Q: The target is a ketosteroid isomerase-related protein from the Terrabacteria group: MTKNQEFFQKVNEAFASGDVDFLMENLAEDIQWEMVGNQKIQGKESVMEMLEPMRGVTLKDYVTNNIITHGNVAVIEGKMTVPDDGKDKTYAFCDIYKLHKFKNGKIKELTAFLIEVDEA

The starting binder is a nanobody, numbered sequentially: EVQLVESGGGLVQAGGSLRLFCAASGFTFDDYLMAWLRQAPGKRREWVAYITSDGRTSYADSVRDRFTISRDNAKNTVSLQMNSLKPEDTAIYFCAAKSIYSILITLSPDEFDHWGQGTQVTVSS

Structure prediction before any mutation:
Amino acid sequence: MTKNQEFFQKVNEAFASGDVDFLMENLAEDIQWEMVGNQKIQGKESVMEMLEPMRGVTLKDYVTNNIITHGNVAVIEGKMTVPDDGKDKTYAFCDIYKLHKFKNGKIKELTAFLIEVDEA
Amino acid sequence: EVQLVESGGGLVQAGGSLRLFCAASGFTFDDYLMAWLRQAPGKRREWVAYITSDGRTSYADSVRDRFTISRDNAKNTVSLQMNSLKPEDTAIYFCAAKSIYSILITLSPDEFDHWGQGTQVTVSS
Repeated sequence: MTKNQEFFQKVNEAFASGDVDFLMENLAEDIQWEMVGNQKIQGKESVMEMLEPMRGVTLKDYVTNNIITHGNVAVIEGKMTVPDDGKDKTYAFCDIYKLHKFKNGKIKELTAFLIEVDEA
Repeated sequence: EVQLVESGGGLVQAGGSLRLFCAASGFTFDDYLMAWLRQAPGKRREWVAYITSDGRTSYADSVRDRFTISRDNAKNTVSLQMNSLKPEDTAIYFCAAKSIYSILITLSPDEFDHWGQGTQVTVSS
């Protein structure tokens, strides 16, 4: 397993467990986070404000199917289930990460694709 | 049916205090970040304070050290203690709720899933 694959496994675990400190430590100051079809968040401070409410929140049934790395780019693909007012909703995700440099890089771009699915 | 019902608004002189309350029903209160927002006449609605499900708070700079948000998960209520009120605090104050699980789905810290109808606060000089 490459060092970047190990890093993105840790990133994935941090999202699943609400480890906001780990996530914030590994973002570039000029990070751009786009939810395709929704909106963009620009800058580490804005991302911190968005993430703080999820601190310590464990995502239900968070499953990672693939982590694909090439150079400073990674793709994490999987599914997660979230509660929604007494009804669970399942989402498939495919997130594209770019590091600001190949070795020991910080996340400079995150492009997230998220689709609600009917399967449990 | 989801409901957020605000109360405690009214007329107060500058330098005075008010406490707003919001009673919540129809959703799993502990799964939600709760917030107060306000809208002054002729202005856009603005964020005032929020409190996470586990009690962590954040405040807009304009109200920091004067306002205190709190929640009671057993009673499904959130409150806003407003001290040292100024005429510029005059606004309709709204209680709002956002699912802690939907933060990663919407990427919208300013979008809330549920809103109250608002309560008027008027601060006279």

A: All structures and binding effects here are computed rather than measured, so they may be mistaken.

Q: Do the binder mutations Ser99→Gln, Tyr101→Val and Leu104→Val improve complementarity with the target?

A: No, predicted binding is far worse, and the starting design remains the template. In its CDR3 loop, Tyr101 rests against target Val57, Val82 and Pro83, Leu104 meets target Phe15, Trp33 and Met54, and Ser99 has no steady partner. The variant cannot be placed reliably. The valines may be too short, but no single mutation can be blamed.

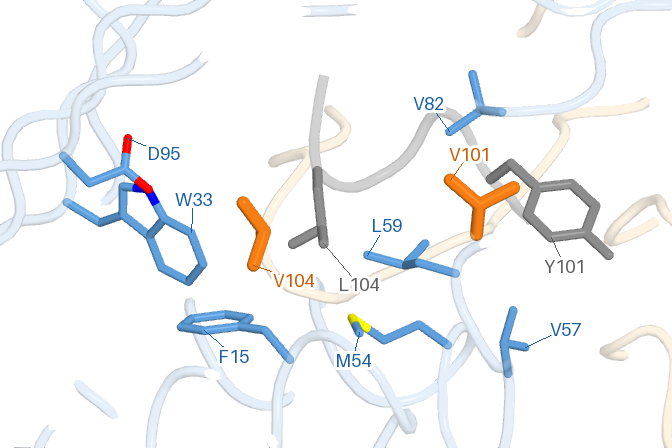
Leu104→Val and Tyr101→Val overlaid on the template's pose near target Phe15, Trp33 and Val82, with old side chains gray, new ones orange and target residues blue. In every panel, a dashed line is a polar contact in that particular model; some don't hold up in repeat predictions, and the text doesn't count them.

Q: Does the variant with Ile100→Lys and Leu104→Thr enhance binding?

A: No, it sharply reduces predicted binding. Binder Ile100 normally lies against target Val57, so both mutations put polar groups at hydrophobic contacts. That may be why no convincing binding arrangement emerges.

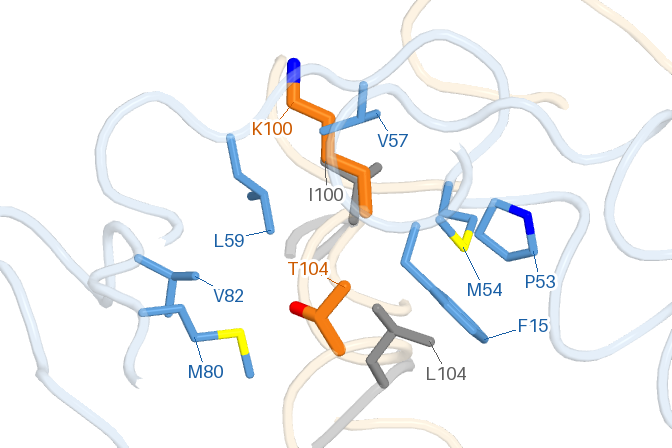
Leu104→Thr and Ile100→Lys near target Phe15, Met54 and Val57.

Q: Are Thr52→Val, Asp54→Ser and Phe112→Met likely to strengthen binding?

A: No, they are predicted to be about neutral, so the template stays. Binder Val52 settles against target Pro53, which threonine only grazes, while binder positions 54 and 112 lack steady contacts before and after. Binder Ile105 also reaches target Met80, and binder Ser108 hydrogen-bonds to target Gln39, with no net benefit.

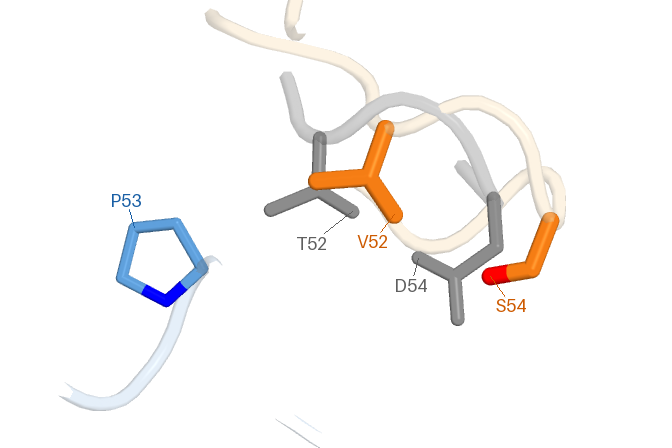
Thr52→Val and Asp54→Ser with target Pro53.

Q: Does Thr52→Val alone improve the fit?

A: Yes, modelled binding improves, and this becomes the template. Replacing a hydroxyl with a methyl keeps this CDR2 side chain's shape and probably suits the nonpolar ring of target Pro53 better. One or both of the previous round's other mutations apparently cancel that gain.

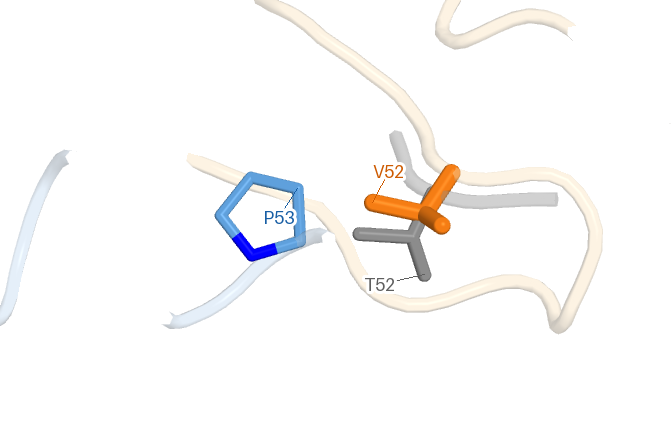
Thr52→Val beside target Pro53.

Q: Does combining Leu33→Gly, Tyr50→Trp and Ile103→Leu enhance binding?

A: No, computed binding falls steeply. All three original residues touch target Pro53, and binder Ile103 also meets target Met50 and Met54. Removing, enlarging and reshaping side chains around one proline may spoil a close fit, though the variant's placement is too uncertain to tell.

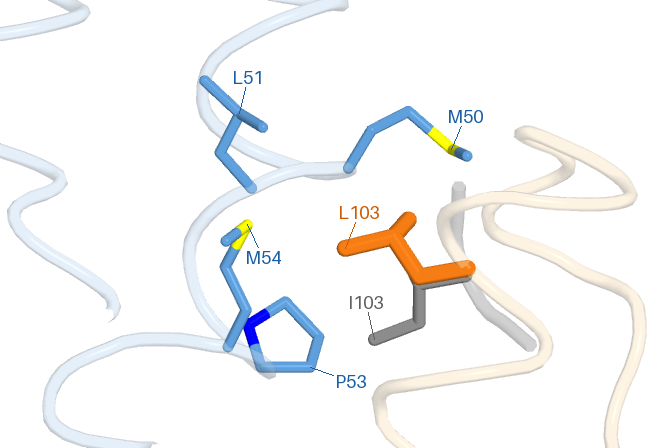
Ile103→Leu among target Met50, Leu51, Pro53 and Met54.

Q: Are Ser108→Asp and Asp110→Phe likely to strengthen binding?

A: Yes, the prediction improves, and both enter the template. Their own contacts explain little: binder position 108 still skims target Gln39, now also Met50, and position 110 has no steady partner either way. The loop may settle differently, since binder Tyr101 gains contact with target Leu59, and binder Pro109 with target Met50.

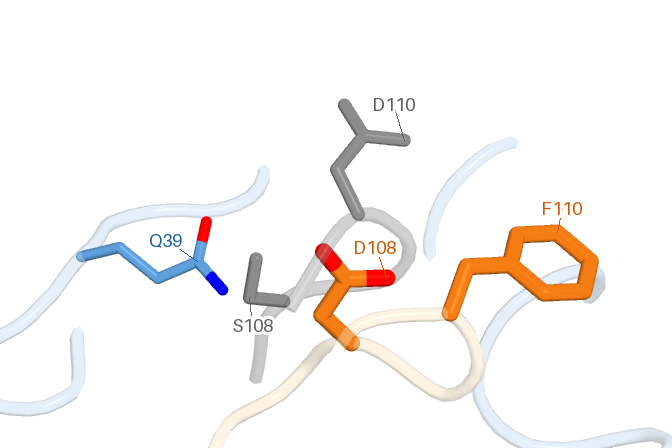
Ser108→Asp and Asp110→Phe with target Gln39.

Q: Does Tyr32→Ser improve complementarity?

A: No, predicted binding worsens. In CDR1, Tyr32 hydrogen-bonds to target Asp85, and serine loses that bond, presumably because its hydroxyl cannot reach. Binder Arg56 also loses its bond to the target's Pro53 backbone, and binder Ile103 its contact with target Met54.

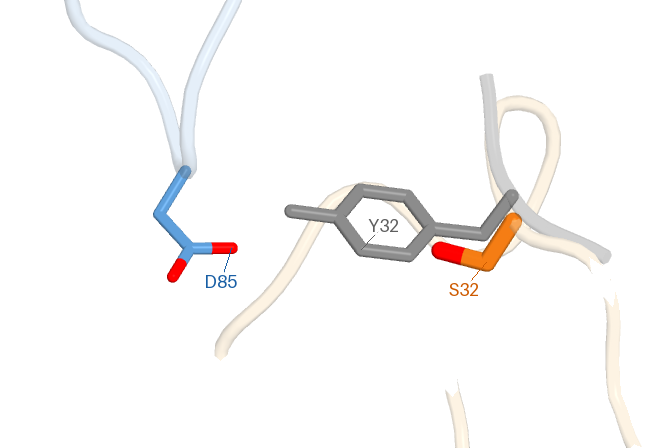
Tyr32→Ser near target Asp85.

Q: Does the variant with Arg56→Gln, Leu107→Ala and His114→Arg enhance binding?

A: No, it is expected to bind far more weakly. Binder Arg56 forms a salt bridge with target Glu52 and hydrogen-bonds to the target backbone at Glu52, Pro53 and Arg55, whereas glutamine makes only glancing contact. Binder Leu107 nestles among target Trp33, Met35, Gln39, Ile41 and Met50, while alanine keeps just Met35 and a backbone bond to Gln39. Binder position 114 trades a hydrogen bond to target Asp85 for a salt bridge, apparently too little compensation.

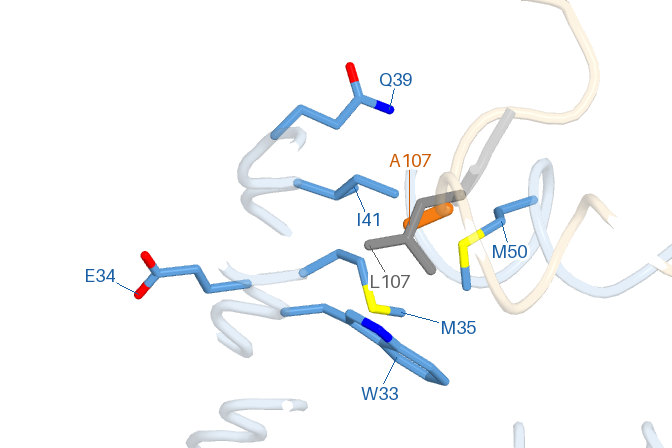
Leu107→Ala among target Trp33, Met35, Ile41 and Met50.

Q: Are Tyr50→Phe and Ile100→Ser likely to strengthen binding?

A: No, they are predicted to weaken it greatly, leaving no dependable model of the complex. Binder Tyr50, which lies against target Pro53, loses its hydroxyl, and position 100 loses the hydrophobic bulk that covers target Val57. Either could be responsible.

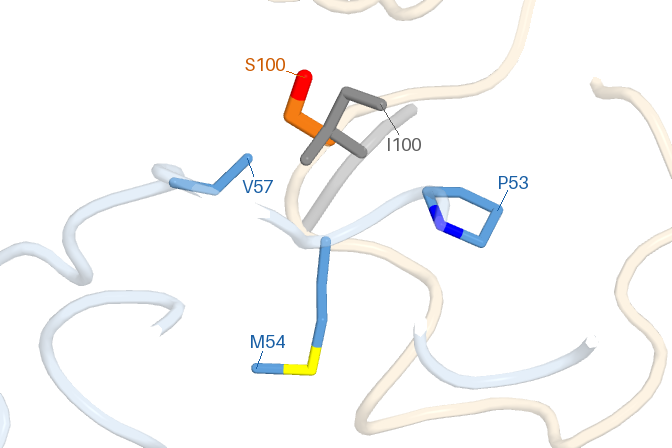
Ile100→Ser near target Pro53, Met54 and Val57.

Q: Do Leu33→Trp, Arg56→Trp and Leu104→Ile improve the fit?

A: No, modelled binding is much worse, and the new contacts are uncertain. Tryptophan may crowd target Pro53 from binder position 33, and it cannot keep the salt bridge at position 56. Isoleucine branches nearer the backbone than leucine and might fit target Phe15, Trp33 and Met54 less well.

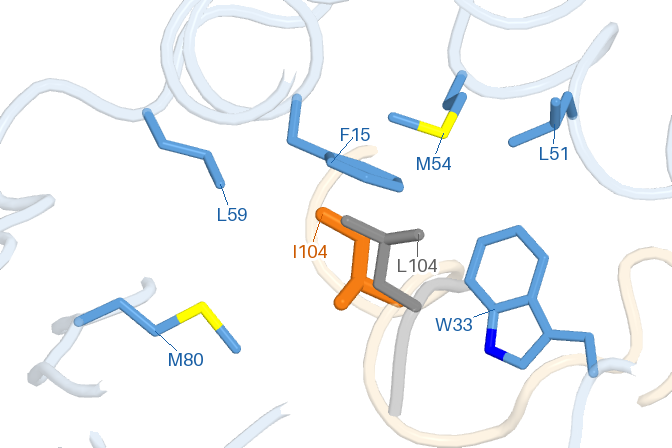
Leu104→Ile among target Phe15, Trp33 and Met54.

Q: Does pairing Tyr101→Arg with Asp108→Asn enhance binding?

A: No, it greatly reduces predicted binding. Binder Arg101 keeps target Leu59 and Pro83 and bonds to the Thr58 backbone, but loses Val57 and Val82, suggesting that an aromatic ring covers this patch better. Binder position 108 keeps its faint contacts. Hydrogen bonds from binder Arg56 to target Pro53 and from binder His114 to target Asp85 also disappear.

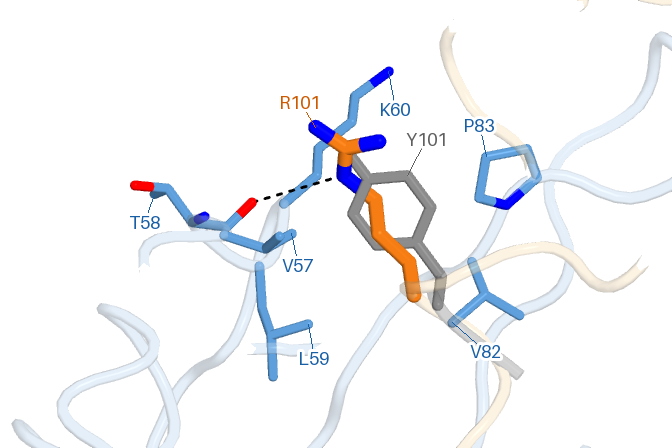
Tyr101→Arg near target Val57, Thr58, Leu59, Val82 and Pro83.

Q: Are Ser102→Arg and Asp108→Ser likely to strengthen binding?

A: Yes, computed binding improves, and both join the template. The reason is unclear. Binder position 102 goes from no steady contact to sitting near target Lys89, a like charge, while position 108 still brushes target Gln39 and Met50. Binder Glu111 gains a hydrogen bond to Gln39 as the backbone of binder Leu107 loses one.

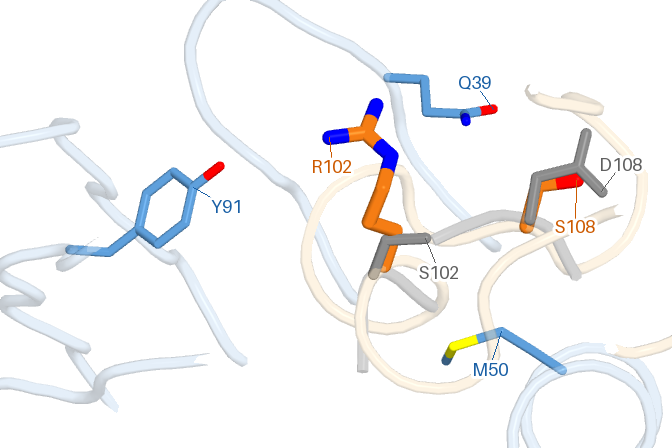
Asp108→Ser and Ser102→Arg with target Gln39, Met50 and Tyr91.

Q: Do Val52→Thr and Ile103→Val improve complementarity?

A: No, predicted binding worsens. Binder Thr52 again only grazes target Pro53, consistent with the earlier preference for valine. Binder Val103 keeps isoleucine's partners and adds target Leu51, and binder Arg102 bonds to target Tyr91. However, binder Tyr50 and Leu107 lose target Pro53 and Ile41, respectively.

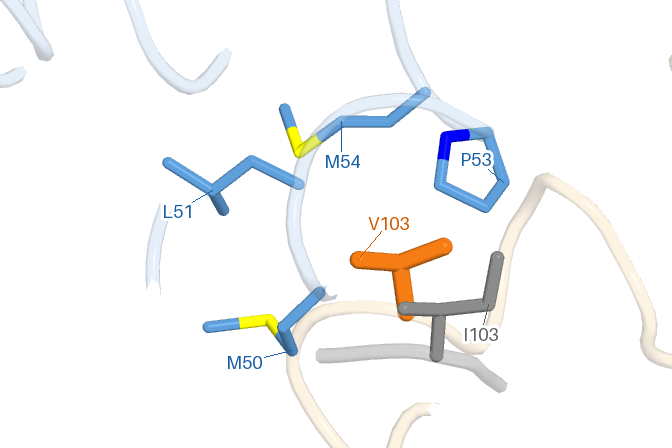
Ile103→Val among target Met50, Leu51, Pro53 and Met54.

Q: Does the variant with Val52→Phe and Arg102→Thr enhance binding?

A: No, modelled binding drops sharply. Binder Phe52 still meets target Pro53, though its ring may be too bulky. Binder Thr102 removes the charge near target Lys89 and lightly touches target Val82, while binder Glu111 loses its bond to target Gln39. These contacts do not fully explain so large a drop.

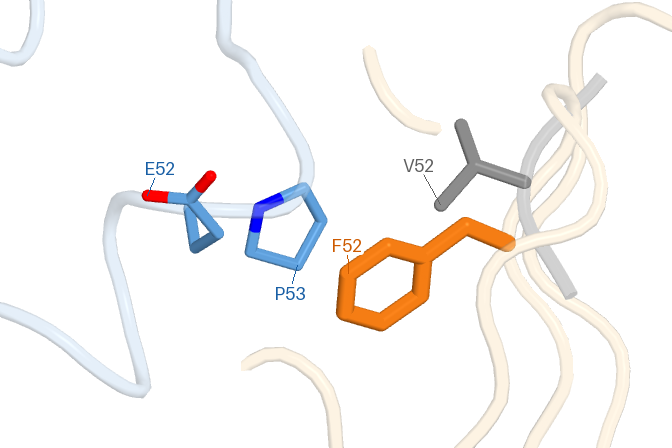
Val52→Phe beside target Glu52 and Pro53.

Q: Are Ser108→Gly, Pro109→Leu and Glu111→Asp likely to strengthen binding?

A: Yes, stronger binding is predicted, and this becomes the template. Binder position 109 switches from target Met50 to Pro53, which binder Ile103 releases. Binder Gly108 keeps the same faint contacts, and Asp111 retains the bond to target Gln39. Adding glycine and removing proline may let the loop adjust, but the credit belongs to the set.

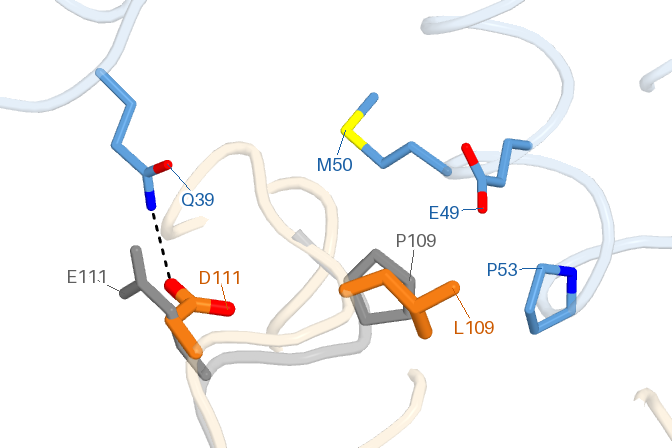
Pro109→Leu and Glu111→Asp near target Gln39, Met50 and Pro53.

Q: Which design is best overall?

A: That latest template, which is predicted to bind far better than the start. It carries Thr52→Val, Ser102→Arg, Ser108→Gly, Pro109→Leu, Asp110→Phe and Glu111→Asp: EVQLVESGGGLVQAGGSLRLFCAASGFTFDDYLMAWLRQAPGKRREWVAYIVSDGRTSYADSVRDRFTISRDNAKNTVSLQMNSLKPEDTAIYFCAAKSIYRILITLGLFDFDHWGQGTQVTVSS

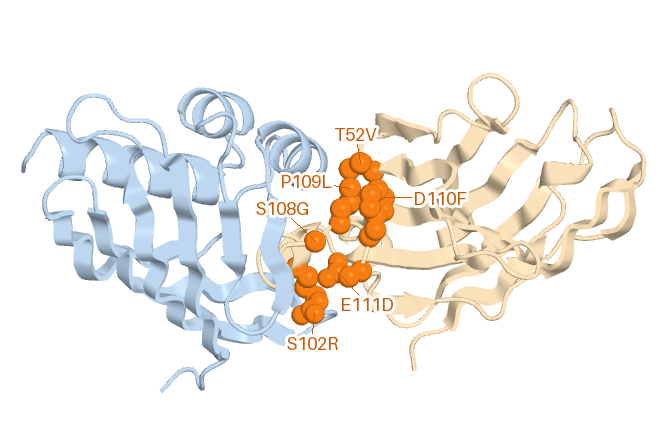
The final complex, with the target pale blue, the binder pale orange and side chains that differ from the start as orange spheres.

Q: What does this target want from a binder?

A: The predictions favor a largely hydrophobic CDR3 face. Binder Ile100 and Tyr101 cover the patch around target Val57 and Val82, Ile103 meets target Met50 and Met54, and Leu104 reaches target Phe15 and Trp33. Binder Ile105 lies against target Tyr91 and Leu114, and Leu107 against the target strands bearing Met35 and Ile41. Target Pro53 is surrounded by binder Leu33, Tyr50, Val52 and Leu109.

Polar contacts complete the site: binder Tyr32 with target Asp85, binder Arg56 with the target's Glu52 and Pro53 backbone, and binder Asp111 and the Thr106 backbone with target Gln39.

Single mutations give the clearest preferences, for a small nonpolar valine at binder position 52 and tyrosine's long reach at 32. Less certainly, because the mutations come in groups, the predictions argue against shrinking or adding polarity to binder positions 100, 101, 104 and 107, replacing Arg56, or putting larger rings around target Pro53.